The target is the protein component of bacterial ribonuclease P.

Target sequence: MRFRPEQHLRRQDEIRVVRTEGRRFDARSFTAWWRPIPADPVTPRSLPRACVIASTAAVGNAVHRNRAKRRLRELFRAHQKQLPAQCDYLLIARAAMTQRPFPELEKNFLAACTQISAAVAKLPHG

Starting binder sequence: DKELLKIQKEFEKAAKGQSKDTREFVAIEVELVIDAILDAKENGGKKKDREDAANYVKGFRNQLPNFSDDKKFQKKIKKLLKKFEKIIEKLANQ

None of these binders has been made or tested, so every structure and binding effect here is a prediction.

Q: The first step mutates the binder with E31→T and K48→T. E31 hydrogen-bonds to the target's S55 and T56, while K48 sits near the like-charged target residue R10. Is this variant expected to bind worse?

A: Yes, worse, and the model cannot place it reliably on the target. Removing a repulsive lysine should be harmless, so a plausible cause is that threonine is too short to replace the glutamate's hydrogen bonds. The starting design stays.

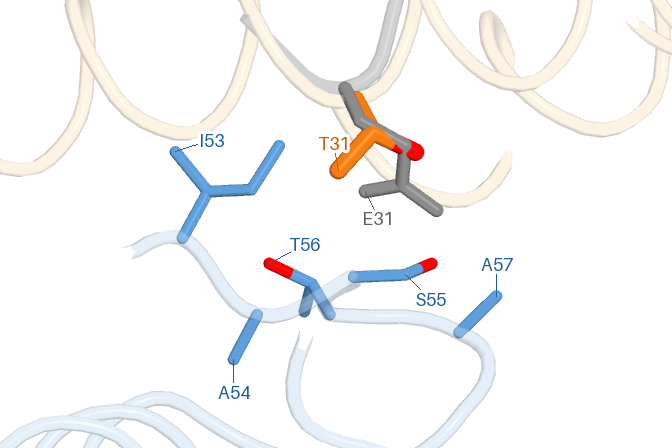
E31→T beside target S55 and T56, with the old side chain in gray, the new one in orange and target residues in blue. Each close-up shows one of several predicted models, with close polar atoms joined by dashes; the text goes by what most predictions agree on, which may be fewer bonds.

Q: Next come D21→K, L32→I and N55→G. D21 forms a salt bridge with the target's R19, L32 rests on its I15 and I53, and N55's backbone hydrogen-bonds to its Q12. Is the variant predicted to bind worse than the best design so far?

A: No, better, and all three mutations carry forward. I32 lies against the target's R19, while K21 and G55 make little or no contact. Binder residues D35 and D52 gain hydrogen bonds to target A54 and Q12, respectively. The binder may be seating more favorably, but no single mutation can take the credit.

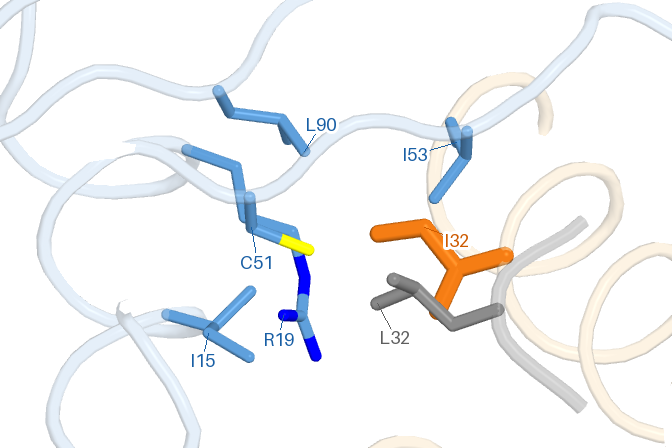
L32→I among target I15, R19, I53 and L90.

Q: I28 nestles against the target's R19 and I92, while G59 has no lasting contact. With I28→A and G59→N, would you expect a stronger or weaker binder?

A: Much weaker, with no dependable binding pose, so both are discarded. Alanine offers less hydrophobic surface, and asparagine may need room that glycine does not. This step cannot separate the two explanations.

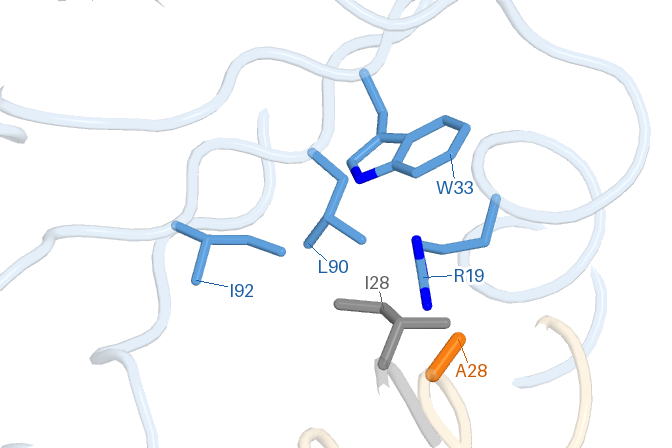
I28→A near target R19, W33, L90 and I92.

Q: Assume L38→D and D52→W are introduced. L38 leans on the target's R65, and D52's backbone hydrogen-bonds to its Q12. Is binding predicted to drop?

A: No, it is predicted to rise sharply, and both mutations are kept. D38 forms a salt bridge with the target's R65 and hydrogen-bonds to both the side chain and backbone of its T56. W52 keeps the backbone bond and spreads across target R10, Q12 and I15. A carboxylate probably suits the polar, positive pocket better than leucine, and the broad ring may help too.

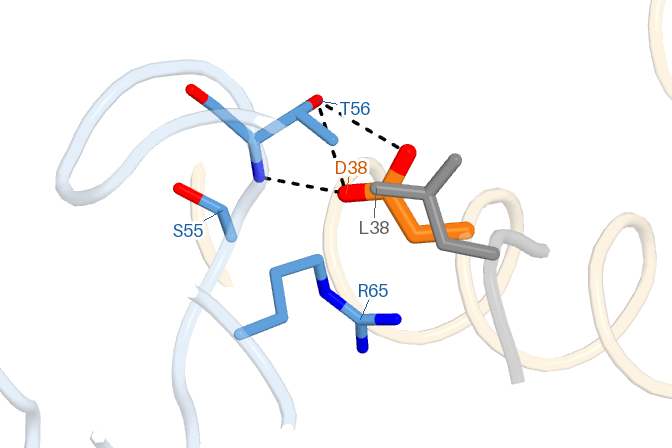
L38→D beside target S55, T56 and R65.

Q: E31 now hydrogen-bonds to the target's S55, touches its I92 and pairs with its R94. Q63 rests on the target's R16. Any predicted penalty from E31→D and Q63→D?

A: Yes, a penalty, so neither is kept. D63 gains a salt bridge to the target's R16, but D31 holds only the bond to S55. Aspartate has glutamate's charge with one carbon less, and that shorter reach may be the problem.

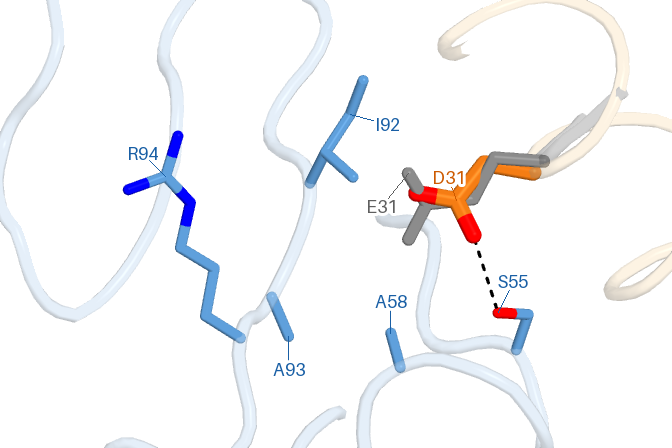
E31→D near target S55, I92 and R94.

Q: I28 touches the target's R19 and I92, I32 touches its I53, and W52 covers its R10, Q12 and I15. Do I28→W, I32→W and W52→Y improve predicted binding?

A: No, they are a large regression and are dropped. W28 moves onto the target's R19 and T20, W32 presses on a wide patch including I15, R16 and L90, and Y52 hydrogen-bonds to the backbone of R10. Despite these contacts, two tryptophans a helical turn apart may be too bulky for the helix to sit well.

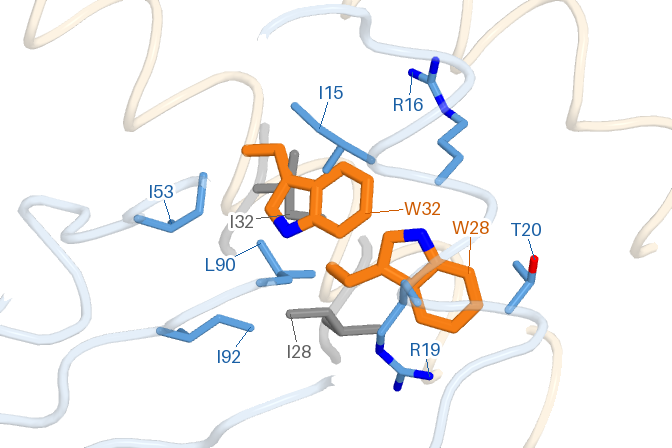
I28→W and I32→W among target I15, R19, I53, L90 and I92.

Q: This step combines E29→S, E31→D and Y56→F. E29 pairs with the target's R19, E31 contacts its S55, I92 and R94, and Y56 lies on its Q12 with a backbone hydrogen bond. Is the variant expected to bind worse?

A: Yes, worse, and it is set aside. S29 hydrogen-bonds to the target's R19, F56 rests on its Q12 and I15, and D31 reaches S55 and I92 but not R94. E31→D is shared with an earlier setback, making it a suspect, though it is not tested alone.

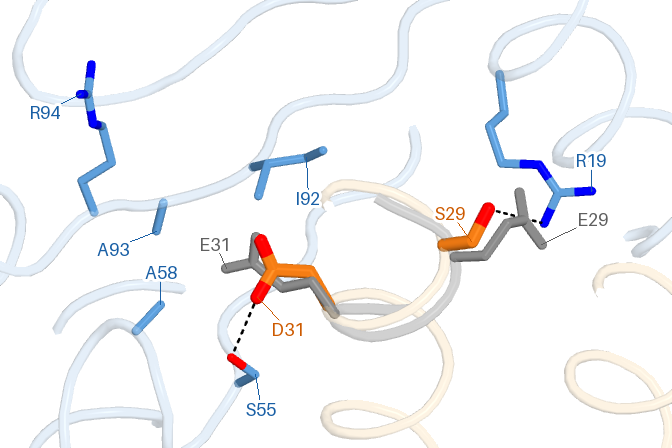
E31→D and E29→S near target R19, S55, I92 and R94.

Q: D1 only grazes the target's T56, while I28 sits against its R19 and I92. With D1→G and I28→R, is predicted binding worse than for the best design so far?

A: Yes, far worse, so neither stays. G1 makes no steady contact. R28 lies along the target's R19, W33 and I92 and hydrogen-bonds to R19's backbone. Still, it puts a positive charge in a partly hydrophobic patch next to another arginine, which is probably costly.

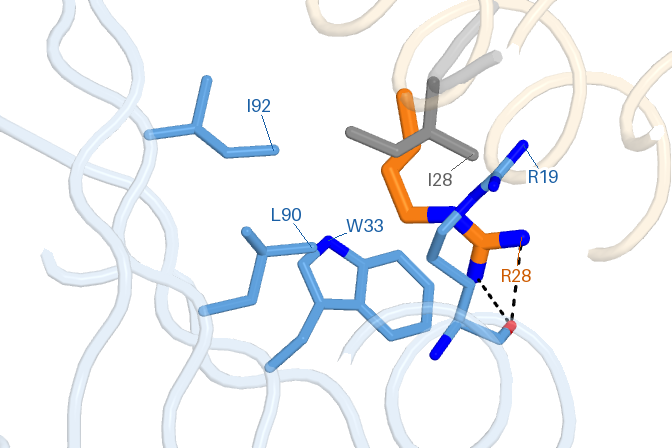
I28→R among target R19, W33, L90 and I92.

Q: Now I28→A and W52→L shrink the side chains covering the target's R19 and I92 at one spot, and its R10, Q12 and I15 at another. Would you predict a stronger or weaker binder?

A: Neither; it is comparable, and the best design so far stands. A28 touches the target's W33, and L52 keeps both packing and the backbone bond at its Q12. Neither larger side chain seems essential here. That casts suspicion on G59→N in the earlier I28→A step, although the surrounding design has changed since.

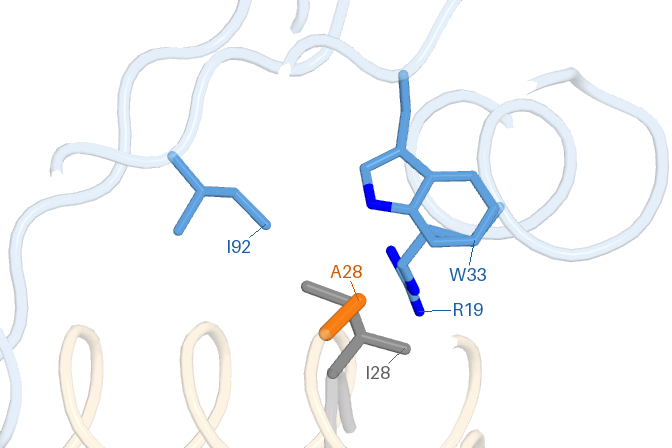
I28→A near target R19, W33 and I92.

Q: Assume D35→T, E42→L and Y56→V are made. D35 pairs with the target's R65 and K69 and hydrogen-bonds to its A54 backbone. E42 also pairs with R65, and Y56 rests on target Q12. Is binding predicted to drop?

A: Yes, steeply, with no trustworthy pose, and the variant is rejected. Removing two acids that face a positive cluster is a likely cause, and losing the aromatic ring may add to it.

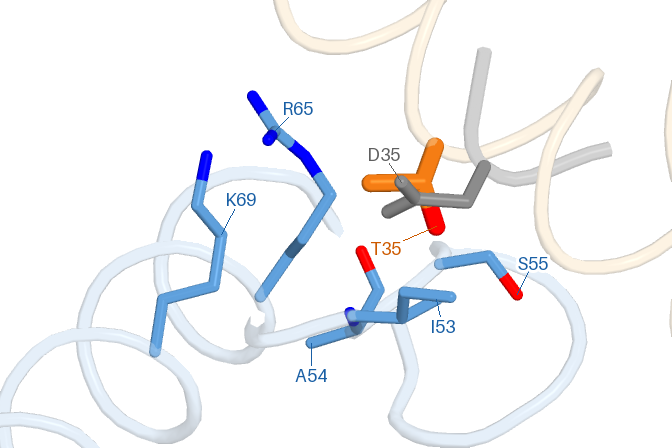
D35→T beside target A54, R65 and K69.

Q: L4 brushes the target's T56, E31 contacts its S55, I92 and R94, and Y56 lies on its Q12. Any predicted penalty from L4→V, E31→R and Y56→M?

A: Yes, a heavy one. The model finds no convincing pose, and nothing carries forward. Reversing the charge at binder position 31 probably sets up repulsion with the target's R94, though the other mutations may contribute.

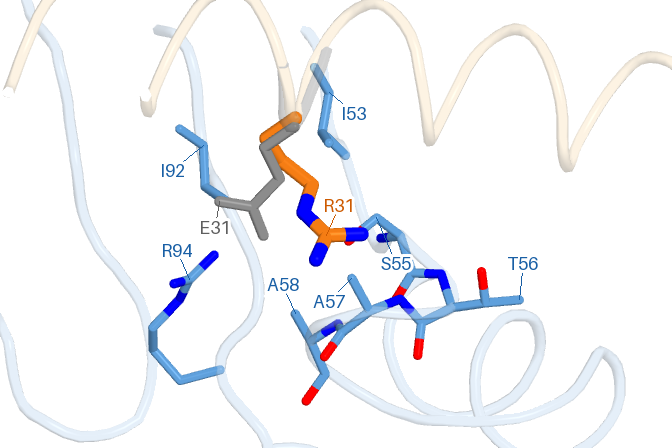
E31→R laid onto the earlier design's pose, near target S55, I92 and R94.

Q: L5 touches the target's A57, F25 has no consistent contact, and Y56 packs against the target's Q12. Do L5→I, F25→V and Y56→A improve predicted binding?

A: No, they are a major regression and are discarded. I5 still touches target A57, while V25 and A56 only skim target R19 and Q12, respectively. Stripping out two aromatic rings may cost packing at the interface or within the binder itself.

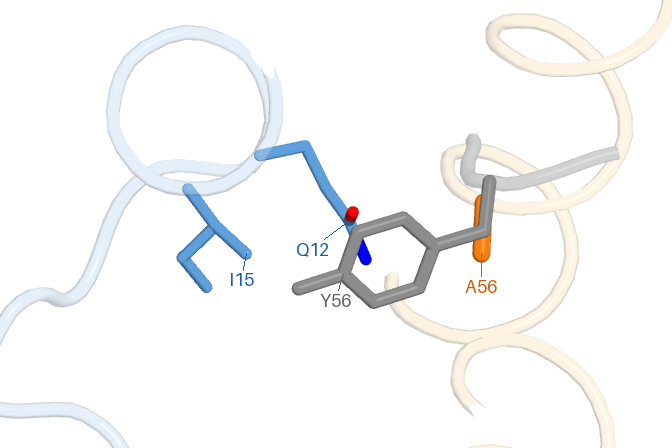
Y56→A beside target Q12 and I15.

Q: E29 pairs with the target's R19, and E31 spans its S55, I92 and R94. Is a variant with E29→A and E31→D expected to bind worse?

A: Yes, much worse, so both are dropped. A29 loses hold of the target, and D31 retains only the bond to target S55. The earlier variant with S29 and D31 suffers less, hinting that a polar partner for the target's R19 matters, although that variant also carries Y56→F.

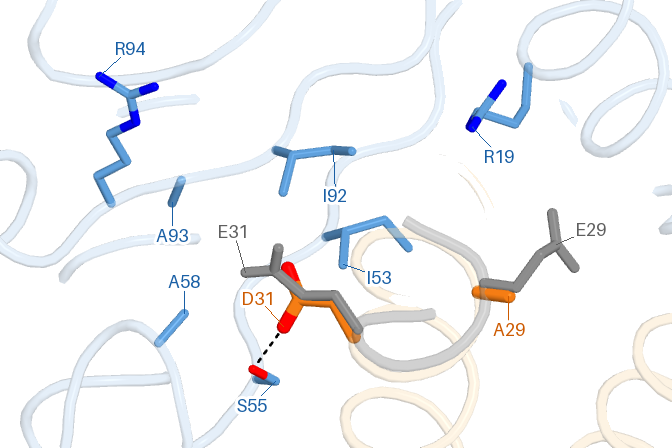
E31→D and E29→A near target R19, S55, I92 and R94.

Q: Next are L5→F, D35→K and D38→F. L5 touches the target's A57, D35 pairs with its R65 and K69, and D38 links its T56 and R65. Is predicted binding worse than for the best design so far?

A: Yes, far worse, with no credible pose, and the variant is abandoned. Lysine likely repels the positive cluster, while phenylalanine can supply neither D38's salt bridge nor its hydrogen bonds.

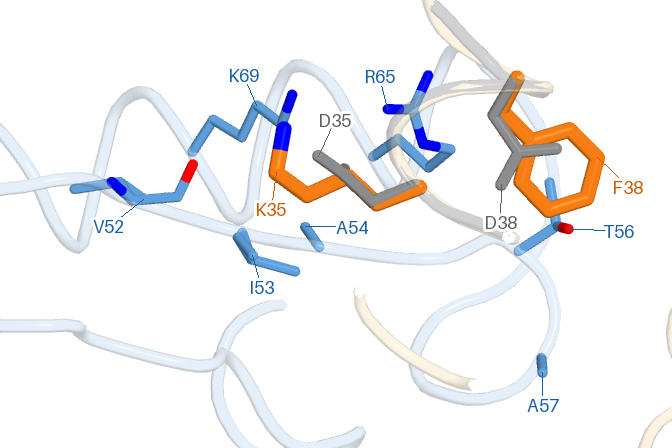
D35→K and D38→F laid onto the earlier design's pose, near target T56, R65 and K69.

Q: D38 bonds to the target's T56 and R65, and W52 covers its R10, Q12 and I15. With D38→A and W52→L, would you expect a stronger or weaker binder?

A: Much weaker, so neither is kept. The binder shifts, A38 merely rests on the target's R65, and L52 hardly reaches its R10. Because W52→L is tolerated alongside I28→A, the loss of D38's polar network is the likelier cause.

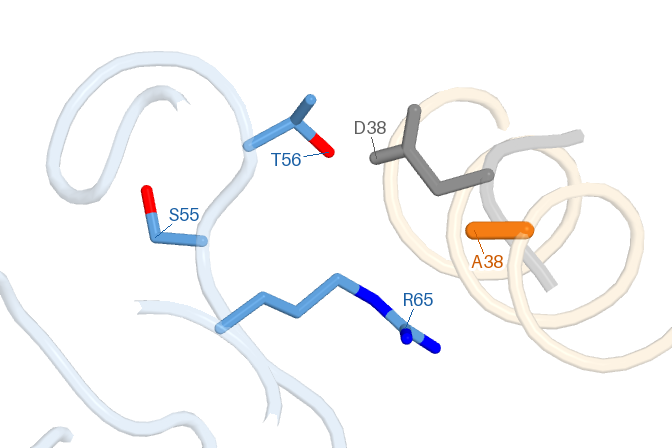
D38→A beside target S55, T56 and R65.

Q: Assume E29→V, I34→F and G55→K are introduced. E29 pairs with the target's R19, I34 touches its S55, and G55 grazes its Q12. Is binding predicted to drop?

A: Yes, substantially, and all three are discarded. None of the new side chains makes lasting contact, and the binder's E31 loses its bond to target S55. Leaving the target's R19 without this polar partner may hurt, as may adding lysine near such a positive surface.

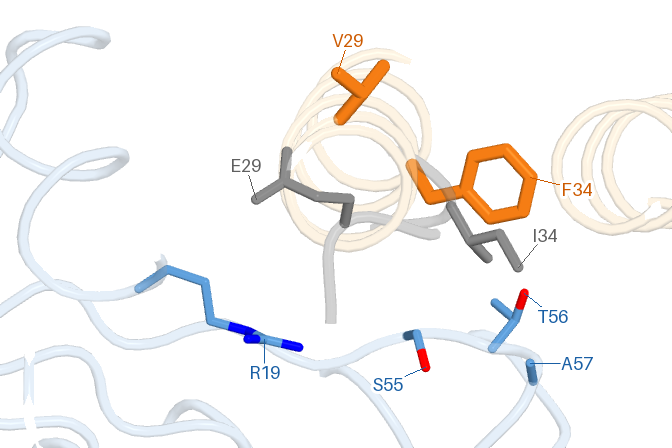
I34→F and E29→V near target R19, S55, T56 and A57.

Q: E29 pairs with the target's R19, Q63 leans on its R16, and F84 makes no regular contact. Any predicted penalty from E29→S, Q63→D and F84→L?

A: None; it is a bonus, and all three carry forward. S29 hydrogen-bonds to the target's R19, while D63 forms salt bridges with both R16 and R19 and touches T20. L84 stays off the interface. D63 plausibly takes over the charge pairing that E29 gives up. Both E29→S and Q63→D appear in earlier setbacks with E31→D, which strengthens the case against shortening E31.

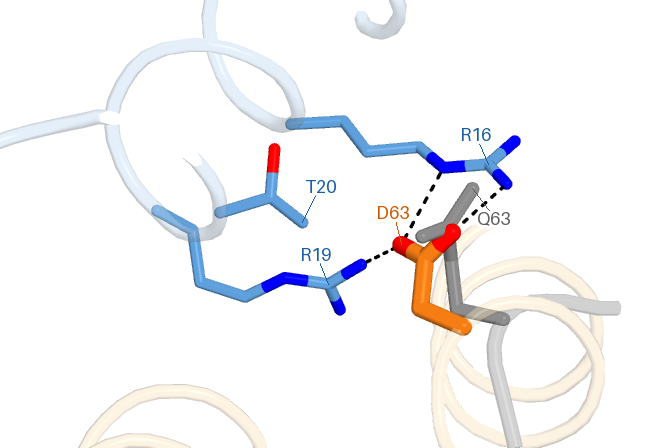
Q63→D beside target R16, R19 and T20.

Q: I34 touches the target's S55, and D35 engages its I53, A54, S55, R65 and K69. Do I34→Y and D35→E improve predicted binding?

A: No, it is about the same, so the best design so far stays. Y34 rests on the target's A57, and E35 preserves the salt bridges to its R65 and K69 and the bond to its A54 backbone. At binder position 35, charge seems to matter more than exact length.

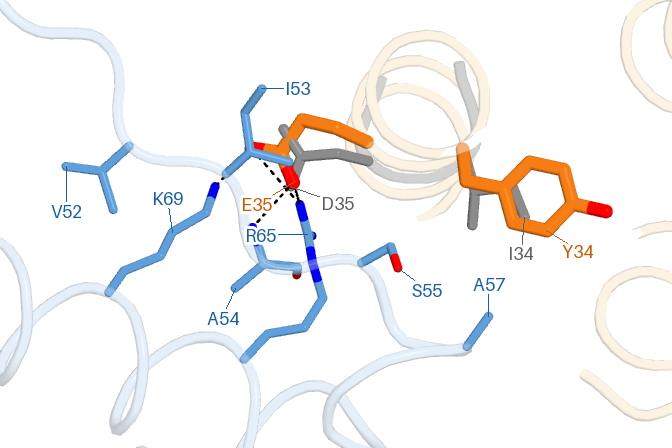
D35→E and I34→Y near target A54, A57, R65 and K69.

The best design overall carries D21→K, E29→S, L32→I, L38→D, D52→W, N55→G, Q63→D and F84→L. It has a confidently modelled interface and is predicted to bind far better than the starting design.

Final binder sequence: DKELLKIQKEFEKAAKGQSKKTREFVAISVEIVIDAIDDAKENGGKKKDREWAAGYVKGFRNDLPNFSDDKKFQKKIKKLLKKLEKIIEKLANQ

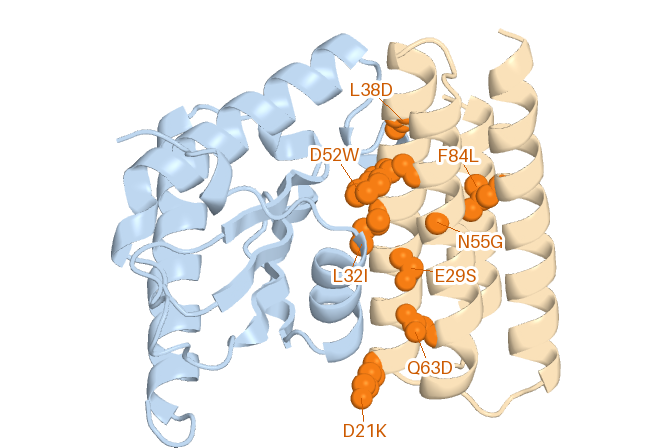
The final complex, with the target in pale blue, the binder in pale orange and side chains that differ from the start as orange spheres.

So what does this target want? The predictions favor an acidic stripe along the binder's second helix. D35, D38, D39 and E42 surround the target's R65, with D35 and D39 also reaching its K69 and D38 bonding to its T56. Position 35 appears to accept either acid, while position 31 does best as glutamate, bonded to target S55. At the target's R16 and R19, the favored arrangement is an acid at binder position 63 and a hydrogen-bonding side chain at 29.

Between these charged patches, the predictions favor modest hydrophobic side chains at binder positions 28 and 32, facing target W33, I53, L90 and I92. Near target Q12 and I15, they favor tyrosine at binder position 56 and tryptophan or perhaps leucine at 52. They argue against positive charges at 28, 31 or 35, paired tryptophans at 28 and 32, nonpolar replacements at 29 or 38, and small side chains at 56. Since every step combines mutations, these preferences remain inferences from the computed outcomes.